A binder for this site, on a magnesium transporter from the fabid group of plants, faces a chemical problem. The surface spans strands, a helix and a loop, and mixes greasy side chains with polar and charged ones. Covering the greasy parts is favorable, but any polar group buried along the way needs a partner to replace the water it loses.

Target sequence: MRVRPYDASPNQVQLASTGPRKKDTGIRAWMLINKKGEAQVVEAGKHAIMRRTGLVARDLRVLDPLLSYPSTILGRERAIVINLEHIKAIITANEVLLLNSRDPSVTPFIEELQNRLQRFHRANKAQV

Starting nanobody sequence: EVQLVESGGGLVQAGGSLRLSCVASGIDIKGLLLAWYRQPPGNERDWVATIFSSNPNYADSVKGRFTVSRDNAKNTLYLQMNSLEPEDTATYYCWDEFDQIWGQGTLVTVSS

The predicted pose of the binder on its target:
Amino acid sequence: MRVRPYDASPNQVQLASTGPRKKDTGIRAWMLINKKGEAQVVEAGKHAIMRRTGLVARDLRVLDPLLSYPSTILGRERAIVINLEHIKAIITANEVLLLNSRDPSVTPFIEELQNRLQRFHRANKAQV
Amino acid sequence: EVQLVESGGGLVQAGGSLRLSCVASGIDIKGLLLAWYRQPPGNERDWVATIFSSNPNYADSVKGRFTVSRDNAKNTLYLQMNSLEPEDTATYYCWDEFDQIWGQGTLVTVSS
């Protein structure tokens, strides 16, 4: 997995912009925030998320935009699933994956998360 | 239609400063993950800086000299470039990560 979007170079983007997209493939755009607090967008479907997080399909139904699941937090072996009124996320040891990152109501949460991760990263680097 | 249009490039002497603008249309930049990239002549496109809301990150080669910022009211992303070096010569592009859209680019030439 790359931190930067090397796959979306200007030449490749120009070629891709001419083709139709498959919107019904179940692929969603996730904001990935790494341990350094750096953000990027990853497009991934259900099975890719399952492999990445160790979650099963039933766990991901909690975040399904077509279902109206109650607010809940699920703890699993390798991941925590957060489904709150405005925050839909998966947290692992290495990263945070966010849905709804484009919703302005989520922006303060993302800002605070990035700030805390950056402070934590700087503290660990200084110990070395 | 979502479009990103860069401007502000030009010829500047080493040690000088320049501010690039990227005006977005067809989309509200609030909540977007936006970035600047640059492509030196004959070379690959390199990451320069990324910003989400008010939280920027920079490539090591520009840290301390460049500042990325945004003005949501003007729907515009900025790159303030100070202490410019000839190695900063490149076409500069803005990038919208969510929509995967590049601007057309603006050329910056830094002379000795």
């Amino acid at each position: 997995m790359r931190v930067r979007p090397y796959d979306a170079s200007p030449n490749q983007v120009q070629l891709a912009s001419t083709g139709p997209r498959k919107k019904d493939t179940g692929i969603r755009a996730w904001m990935l925030i790494n341990k350094k607090g750096e953000a990027q967008v990853v497009e991934a479907g259900k099975h890719a998320i399952m492999r990445r997080t160790g979650l099963v399909a039933r766990d991901l139904r909690v975040l399904d935009p077509l279902l109206s699941y109650p607010s809940t937090i699920l703890g699993r072996e390798r991941a925590i699933v957060i489904n709150l009124e405005h925050i839909k996320a998966i947290i692992t040891a290495n990263e945070v994956l966010l849905l709804n990152s484009r919703d302005p109501s989520v922006t303060p949460f993302i800002e605070e998360l990035q700030n805390r991760l950056q402070r934590f990263h700087r503290a660990n680097k200084a110990q070395v | 239609e979502v479009q990103l249009v860069e401007s502000g490039g030009g010829l500047v002497q080493a040690g000088g400063s320049l501010r690039l603008s990227c005006v977005a249309s067809g989309i509200d930049i609030k909540g977007l993950l936006l970035a600047w990239y640059r492509q030196p002549p004959g070379n690959e496109r390199d990451w320069v800086a990324t910003i989400f809301s008010s939280n920027p990150n920079y490539a090591d080669s520009v840290k301390g000299r460049f500042t990325v910022s945004r003005d949501n009211a003007k729907n515009t992303l900025y790159l303030q470039m100070n202490s410019l070096e000839p190695e900063d010569t490149a076409t500069y592009y803005c990038w919208d990560e969510f929509d995967q859209i590049w601007g057309q680019g603006t050329l910056v030439t830094v002379s000795s």

Numbering runs sequentially along each chain, without an antibody scheme. All structures and binding effects here are computed by a model, not measured.

At the start, the nanobody's CDR1 loop touches the target's A39 and Q40. CDR2 lies against the target helix running through T107 to Q118, and CDR3 reaches the target's M31, V41 and R102. Every replacement is made in the binder, and each design is compared with the working design, the best so far.

## Design 1

Q: What is the predicted binding consequence of L33V, F52G and N55A?

A: A steep decline. The model finds no reliable pose. Binder L33 had rested on target A39 and Q40, F52 on target M31, T107 and I110, and N55 had hydrogen-bonded to target N115 and Q118. All three side chains shrink, which plausibly removes too much contact at once. The starting sequence remains the working design.

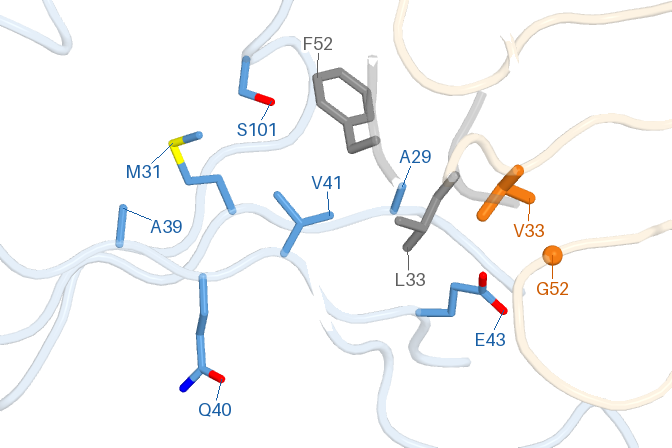
L33V and F52G near target M31, A39 and Q40, with old side chains gray, new ones orange and target residues blue. These views use one predicted model apiece and draw its polar contacts as dashes; the text goes by what most predictions agree on, which may be fewer bonds.

## Design 2

Q: Do S54R, Y58G, E97Q and Q100K hurt predicted binding?

A: No, they help, and all four are carried forward. Binder positions 54 and 100 had only grazed the target. Now R54 forms a salt bridge with target E111, and K100 with target E43. Q97 keeps the hydrogen bond to the target's V41 backbone, position 58 stays out of steady contact, and binder W95 leaves target P5. Pairing positive charges with the target's glutamates is a likely reason, though no replacement is tested alone.

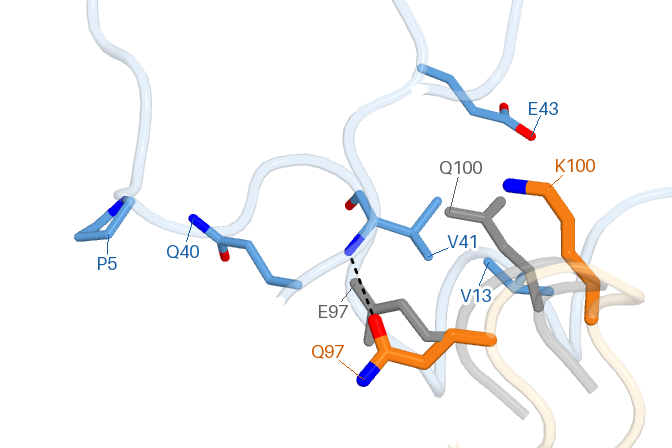
E97Q and Q100K beside target Q40, V41 and E43.

## Design 3

Q: What effect are N57R, Q97S, F98E and D99E expected to have on binding?

A: Strongly negative, with no dependable placement for the binder. In the working design, N57 touches target E38, Q97 bonds to the target's V41 backbone, and D99 pairs with target R102. Binder F98 nestles among target A29, M31, V41 and R102. A carboxylate seems ill suited to that largely greasy spot, but the other changes may contribute. The set is dropped.

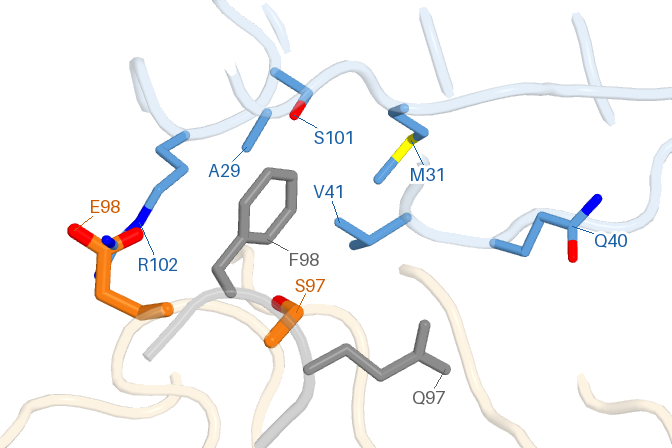
F98E and Q97S, laid onto the earlier pose, near target M31, V41 and R102.

## Design 4

Q: Does N55I enhance predicted binding?

A: Yes, it does, and this becomes the working design. Binder N55 had touched and hydrogen-bonded to target Q114. Isoleucine gives up that bond and, in a shifted pose, lies against both E111 and Q114 of the target. Glutamate and glutamine have carbon stems beneath their polar tips, and covering those may be worth more than an exposed hydrogen bond.

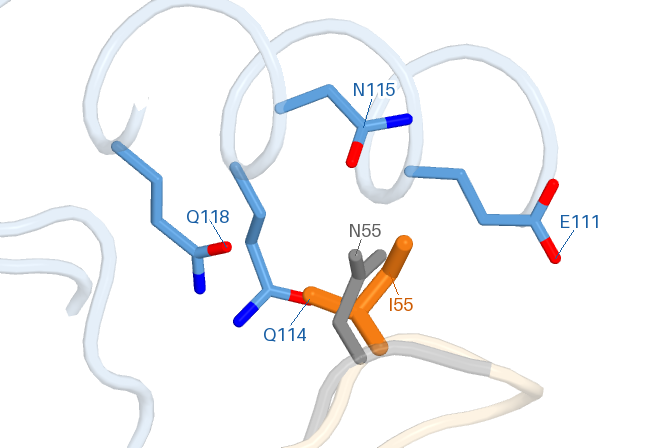
N55I beside target E111, Q114, N115 and Q118.

## Design 5

Q: Would S53T be predicted to bind better or worse than the working design?

A: Far worse, so serine stays. Binder S53 sits against target E111 and hydrogen-bonds to it. Threonine keeps the hydroxyl and adds only a methyl group, yet no convincing complex emerges. Branching so near the backbone may crowd the contact or disturb the loop.

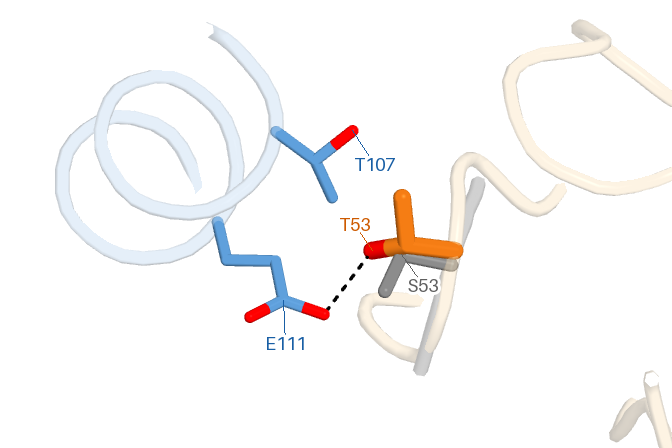
S53T next to target T107 and E111.

## Design 6

Q: How would you describe the predicted consequence of F52Y, I55F, F98Y and D99N?

A: A large decline, and none is kept. Binder Y52 still touches target M31 and I110 and now hydrogen-bonds to T107, while F55 extends to target N115. Y98 bonds to target S101 and stays on R102, but leaves A29, M31 and V41. N99 loses the salt bridge to target R102, and binder L33 picks up target V41. New hydrogen bonds evidently do not guarantee a gain, and the contacts single out no culprit.

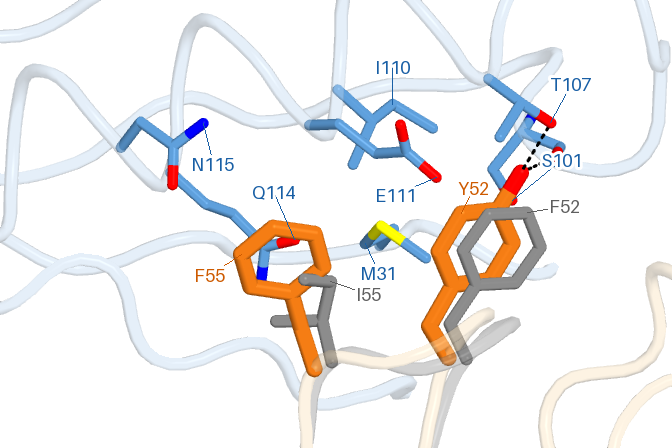
F52Y and I55F near target M31, T107, E111 and Q114, with the old binder laid onto the new pose.

## Design 7

Q: Are I27S, L33Y and F98I predicted to hurt binding?

A: Yes, severely, and they are discarded. The model cannot place this binder with confidence. Its I27 had only brushed target R102, but L33 had covered target M31, A39 and Q40, adjoining the patch under F98. Tyrosine may be too bulky at 33, or isoleucine a poor substitute for a flat ring at 98.

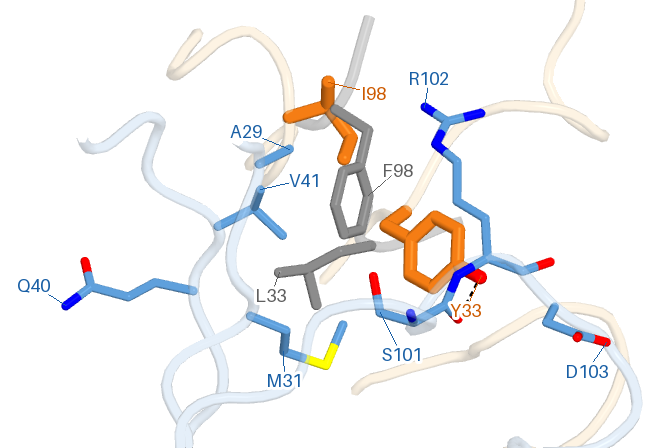
L33Y and F98I among target M31, Q40, V41 and R102.

## Design 8

Q: What is the modelled effect of I27N, L32W, R54H and F98D on binding?

A: Very negative, leaving no trustworthy pose. Binder I27 and L32 had made only glancing contact with target R102. The likelier losses are R54's salt bridge to target E111, which a shorter, mostly neutral histidine would struggle to keep, and F98's cover over target M31 and V41. The working design stands.

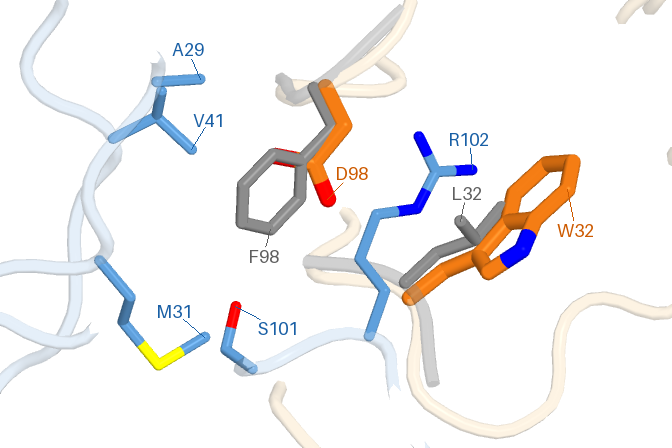
F98D and L32W, laid onto the earlier pose, near target M31, V41 and R102.

## Design 9

Q: Is T50I expected to enhance binding?

A: No, it reduces predicted binding sharply, and threonine stays. Binder T50 only skims target A39, yet the variant has no credible pose. The contacts do not explain this; perhaps the small polar residue supports the shape of CDR2.

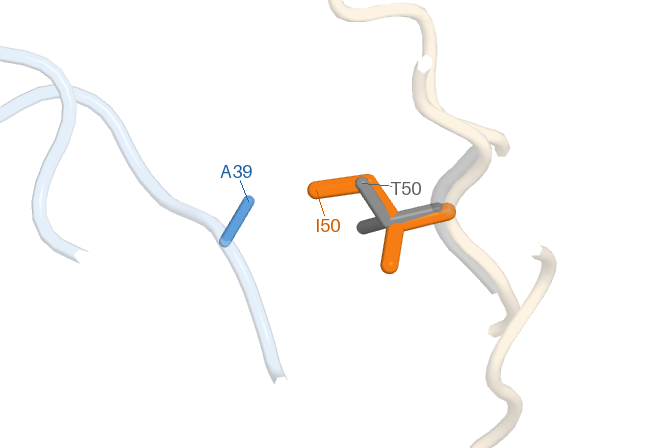
T50I, laid onto the earlier pose, beside target A39.

## Design 10

Q: With R54S, Q97K and K100Q, is predicted binding better or worse than the working design's?

A: Much worse, with the binder's position left unresolved. Reverting 54 and 100 removes the charges that paired with target E111 and E43, while lysine replaces the glutamine lying against target V41. Either the lost pairs or the new charge could be responsible. None is carried forward.

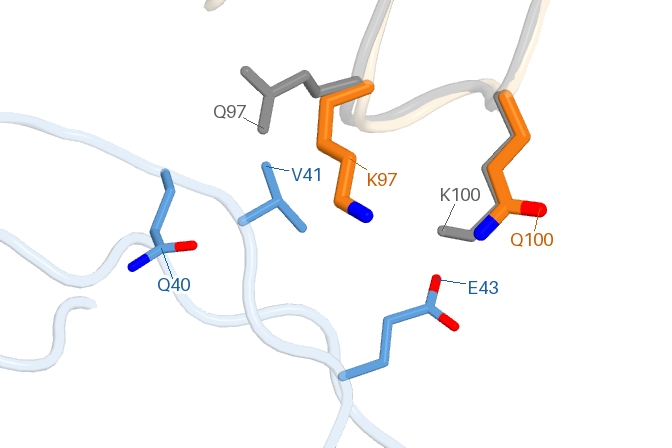
Q97K and K100Q, laid onto the earlier pose, near target Q40, V41 and E43.

## Design 11

Q: What is the predicted binding consequence of F98R?

A: Decline. Binder F98 had touched target A29, M31, V41 and R102, whereas R98 only hydrogen-bonds through its backbone to R102. The pose shifts: binder L33 trades target A39 and Q40 for V41, and S53 loses its bond to target E111. New contacts from binder W47 to target Q40 and binder F52 to target Q114 do not compensate. A charged chain seems unable to fill the ring's place, so F98 stays.

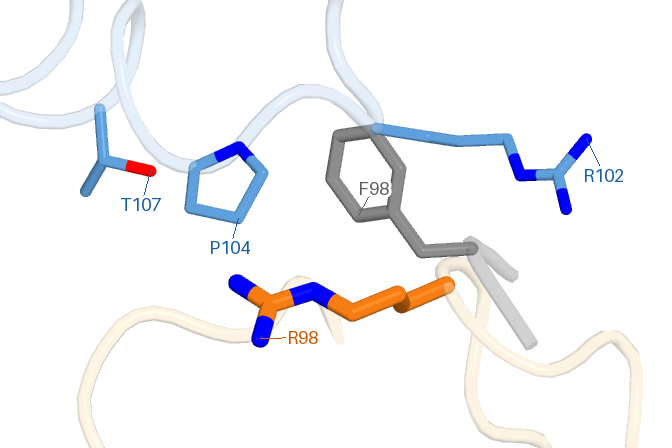
F98R near target R102, P104 and T107, with the old binder laid onto the new pose.

## Design 12

Q: Do G31N, L32Y, I55V and F98Y hurt binding in the model?

A: No, predicted binding is essentially unchanged, and the working design is retained. Binder N31 remains marginal, Y32 now leans on and hydrogen-bonds to target R102, and V55 keeps target E111 and Q114. Y98 holds target V41 and R102 and bonds to S101, but leaves A29 and M31. As the pose shifts, binder D99 and K100 lose their salt bridges, while L33 and K100 gain contact with target V41. Gains and losses may cancel. Tyrosine at 98 is tolerable in this company.

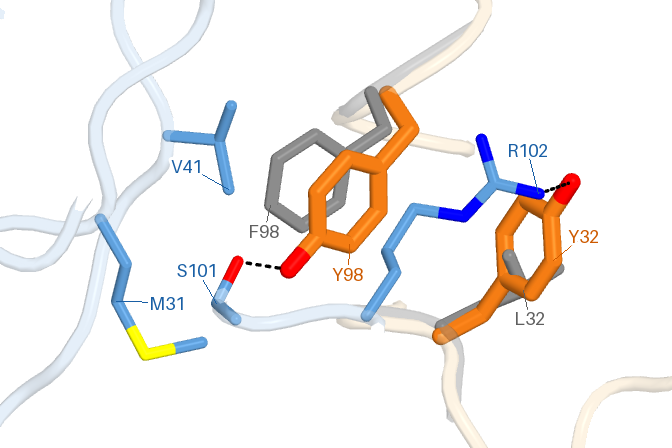
F98Y and L32Y near target V41, S101 and R102, with the old binder laid onto the new pose.

## Design 13

Q: What effect do F52N, N57S and D99N have on predicted binding?

A: A positive one, and all three enter the working design. Binder N52 keeps target M31, exchanges T107 and I110 for A39, and hydrogen-bonds to Q114. S57 still touches target E38, and binder L33 gains target V41. The salt bridges from binder 99 to target R102 and binder K100 to target E43 both disappear, so neither appears essential. A compact amide may fit well between strand and helix, though the credit belongs to the set.

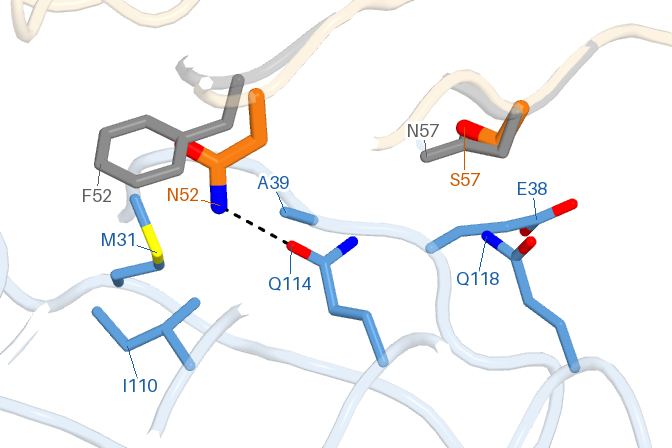
F52N and N57S near target M31, E38, A39 and Q114, with the old binder laid onto the new pose.

## Design 14

Q: Does S53Y strengthen the binding predicted for this nanobody?

A: No, it weakens it, and is not kept. Binder Y53 spreads over target T107, I110 and E111 and hydrogen-bonds to the target's S101 backbone, but serine's bond to E111 is gone. Since threonine also fares badly, this position seems to favor a hydroxyl on a small, unbranched side chain over wider contact.

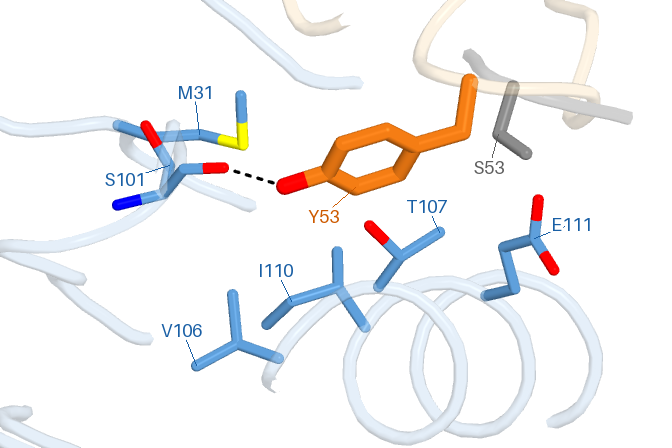
S53Y among target S101, T107, I110 and E111.

## Design 15

Q: Should F98V bind better or worse than the working design, according to the model?

A: Far worse; the model settles on no clear pose. Binder F98 spans target M31, V41 and R102. Valine is also hydrophobic, but probably too short to bridge them. This lone replacement suggests that size and shape matter here as well as greasiness. Phenylalanine remains.

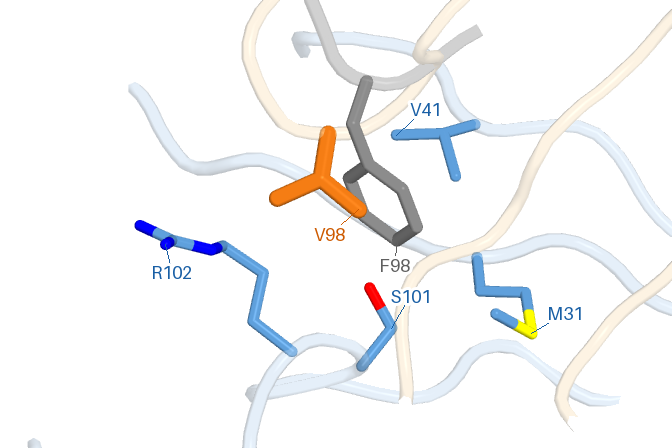
F98V beside target M31, V41 and R102.

## Design 16

Q: What consequence for binding is predicted from S57Y, Q97R and K100L?

A: A major decline, without a reliable complex, so the set is dropped. Binder S57 had touched target E38, and K100 was by now only grazing target V41 and E43. Binder Q97 had lain on target Q40 and V41, bonding to the latter's backbone. Extra bulk at 57 or 97 could crowd this strand, though the causes cannot be separated.

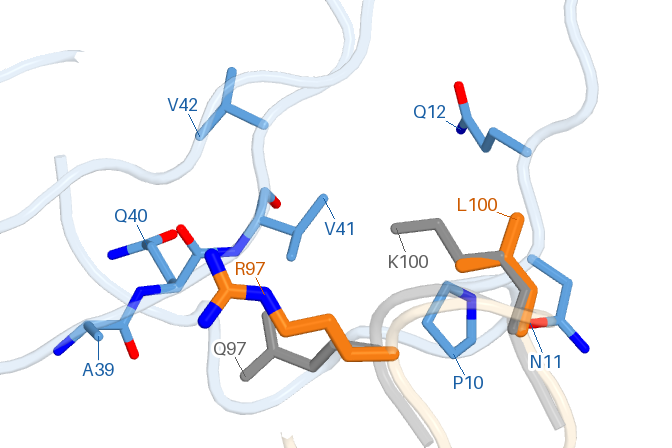
Q97R and K100L, laid onto the earlier pose, near target Q40, V41 and V42.

## Design 17

Q: Would R54H, W95Y, K100L and I101L be expected to hurt binding?

A: Yes, greatly, and they are not adopted. The binder's placement becomes uncertain. Its W95 and I101 had no lasting target contact and K100 very little, so the clearest suspect is losing R54's salt bridge to target E111. Changes to the nanobody's own packing could also matter.

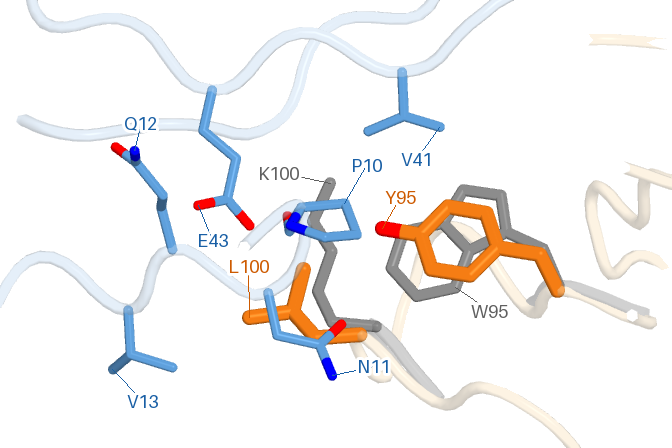
K100L and W95Y, laid onto the earlier pose, near target V13, V41 and E43.

## What this target wants

The best overall is design 13, carrying F52N, S54R, N55I, N57S, Y58G, E97Q, D99N and Q100K. It is predicted to bind far better than the start, and its modelled interface is moderately confident.

Final sequence: EVQLVESGGGLVQAGGSLRLSCVASGIDIKGLLLAWYRQPPGNERDWVATINSRIPSGADSVKGRFTVSRDNAKNTLYLQMNSLEPEDTATYYCWDQFNKIWGQGTLVTVSS

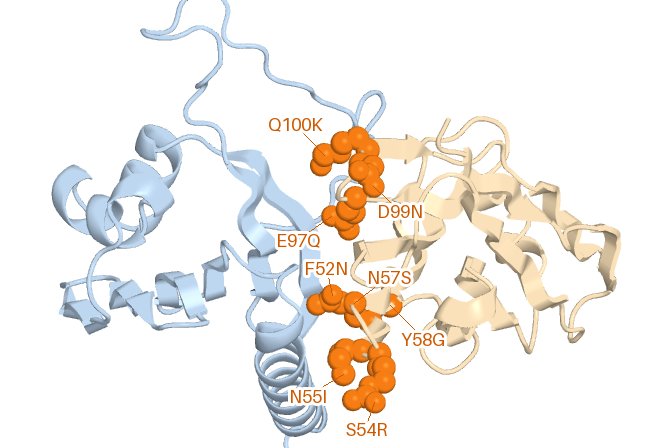
The final complex, with the target pale blue, the binder pale orange and side chains that differ from the start as orange spheres.

Against the target's helix, the predictions favor a small serine at binder 53 and an arginine at 54, both engaging target E111. Every design that replaces this arginine fares far worse, though always with other changes. Binder 55 favors a branched hydrophobic side chain over target E111 and Q114, and asparagine at 52 is accommodated between target M31, A39 and Q114.

Against the strands, they favor an aromatic ring at binder 98, with phenylalanine spanning target M31, V41 and R102. Beside it, binder L33 covers target A39 to V41, Q97 bonds to the target's V41 backbone, and a small S57 meets target E38. At the edge, binder D60 pairs with target K125, although binder K63 puts a like charge nearby.

The predictions argue against charged or small side chains at binder 98, against enlarging S53 or swapping T50 for isoleucine, and, less certainly, against positive charge at 97. They favor keeping the contacts around target E111 and V41 over preserving every salt bridge or adding hydrogen bonds for their own sake.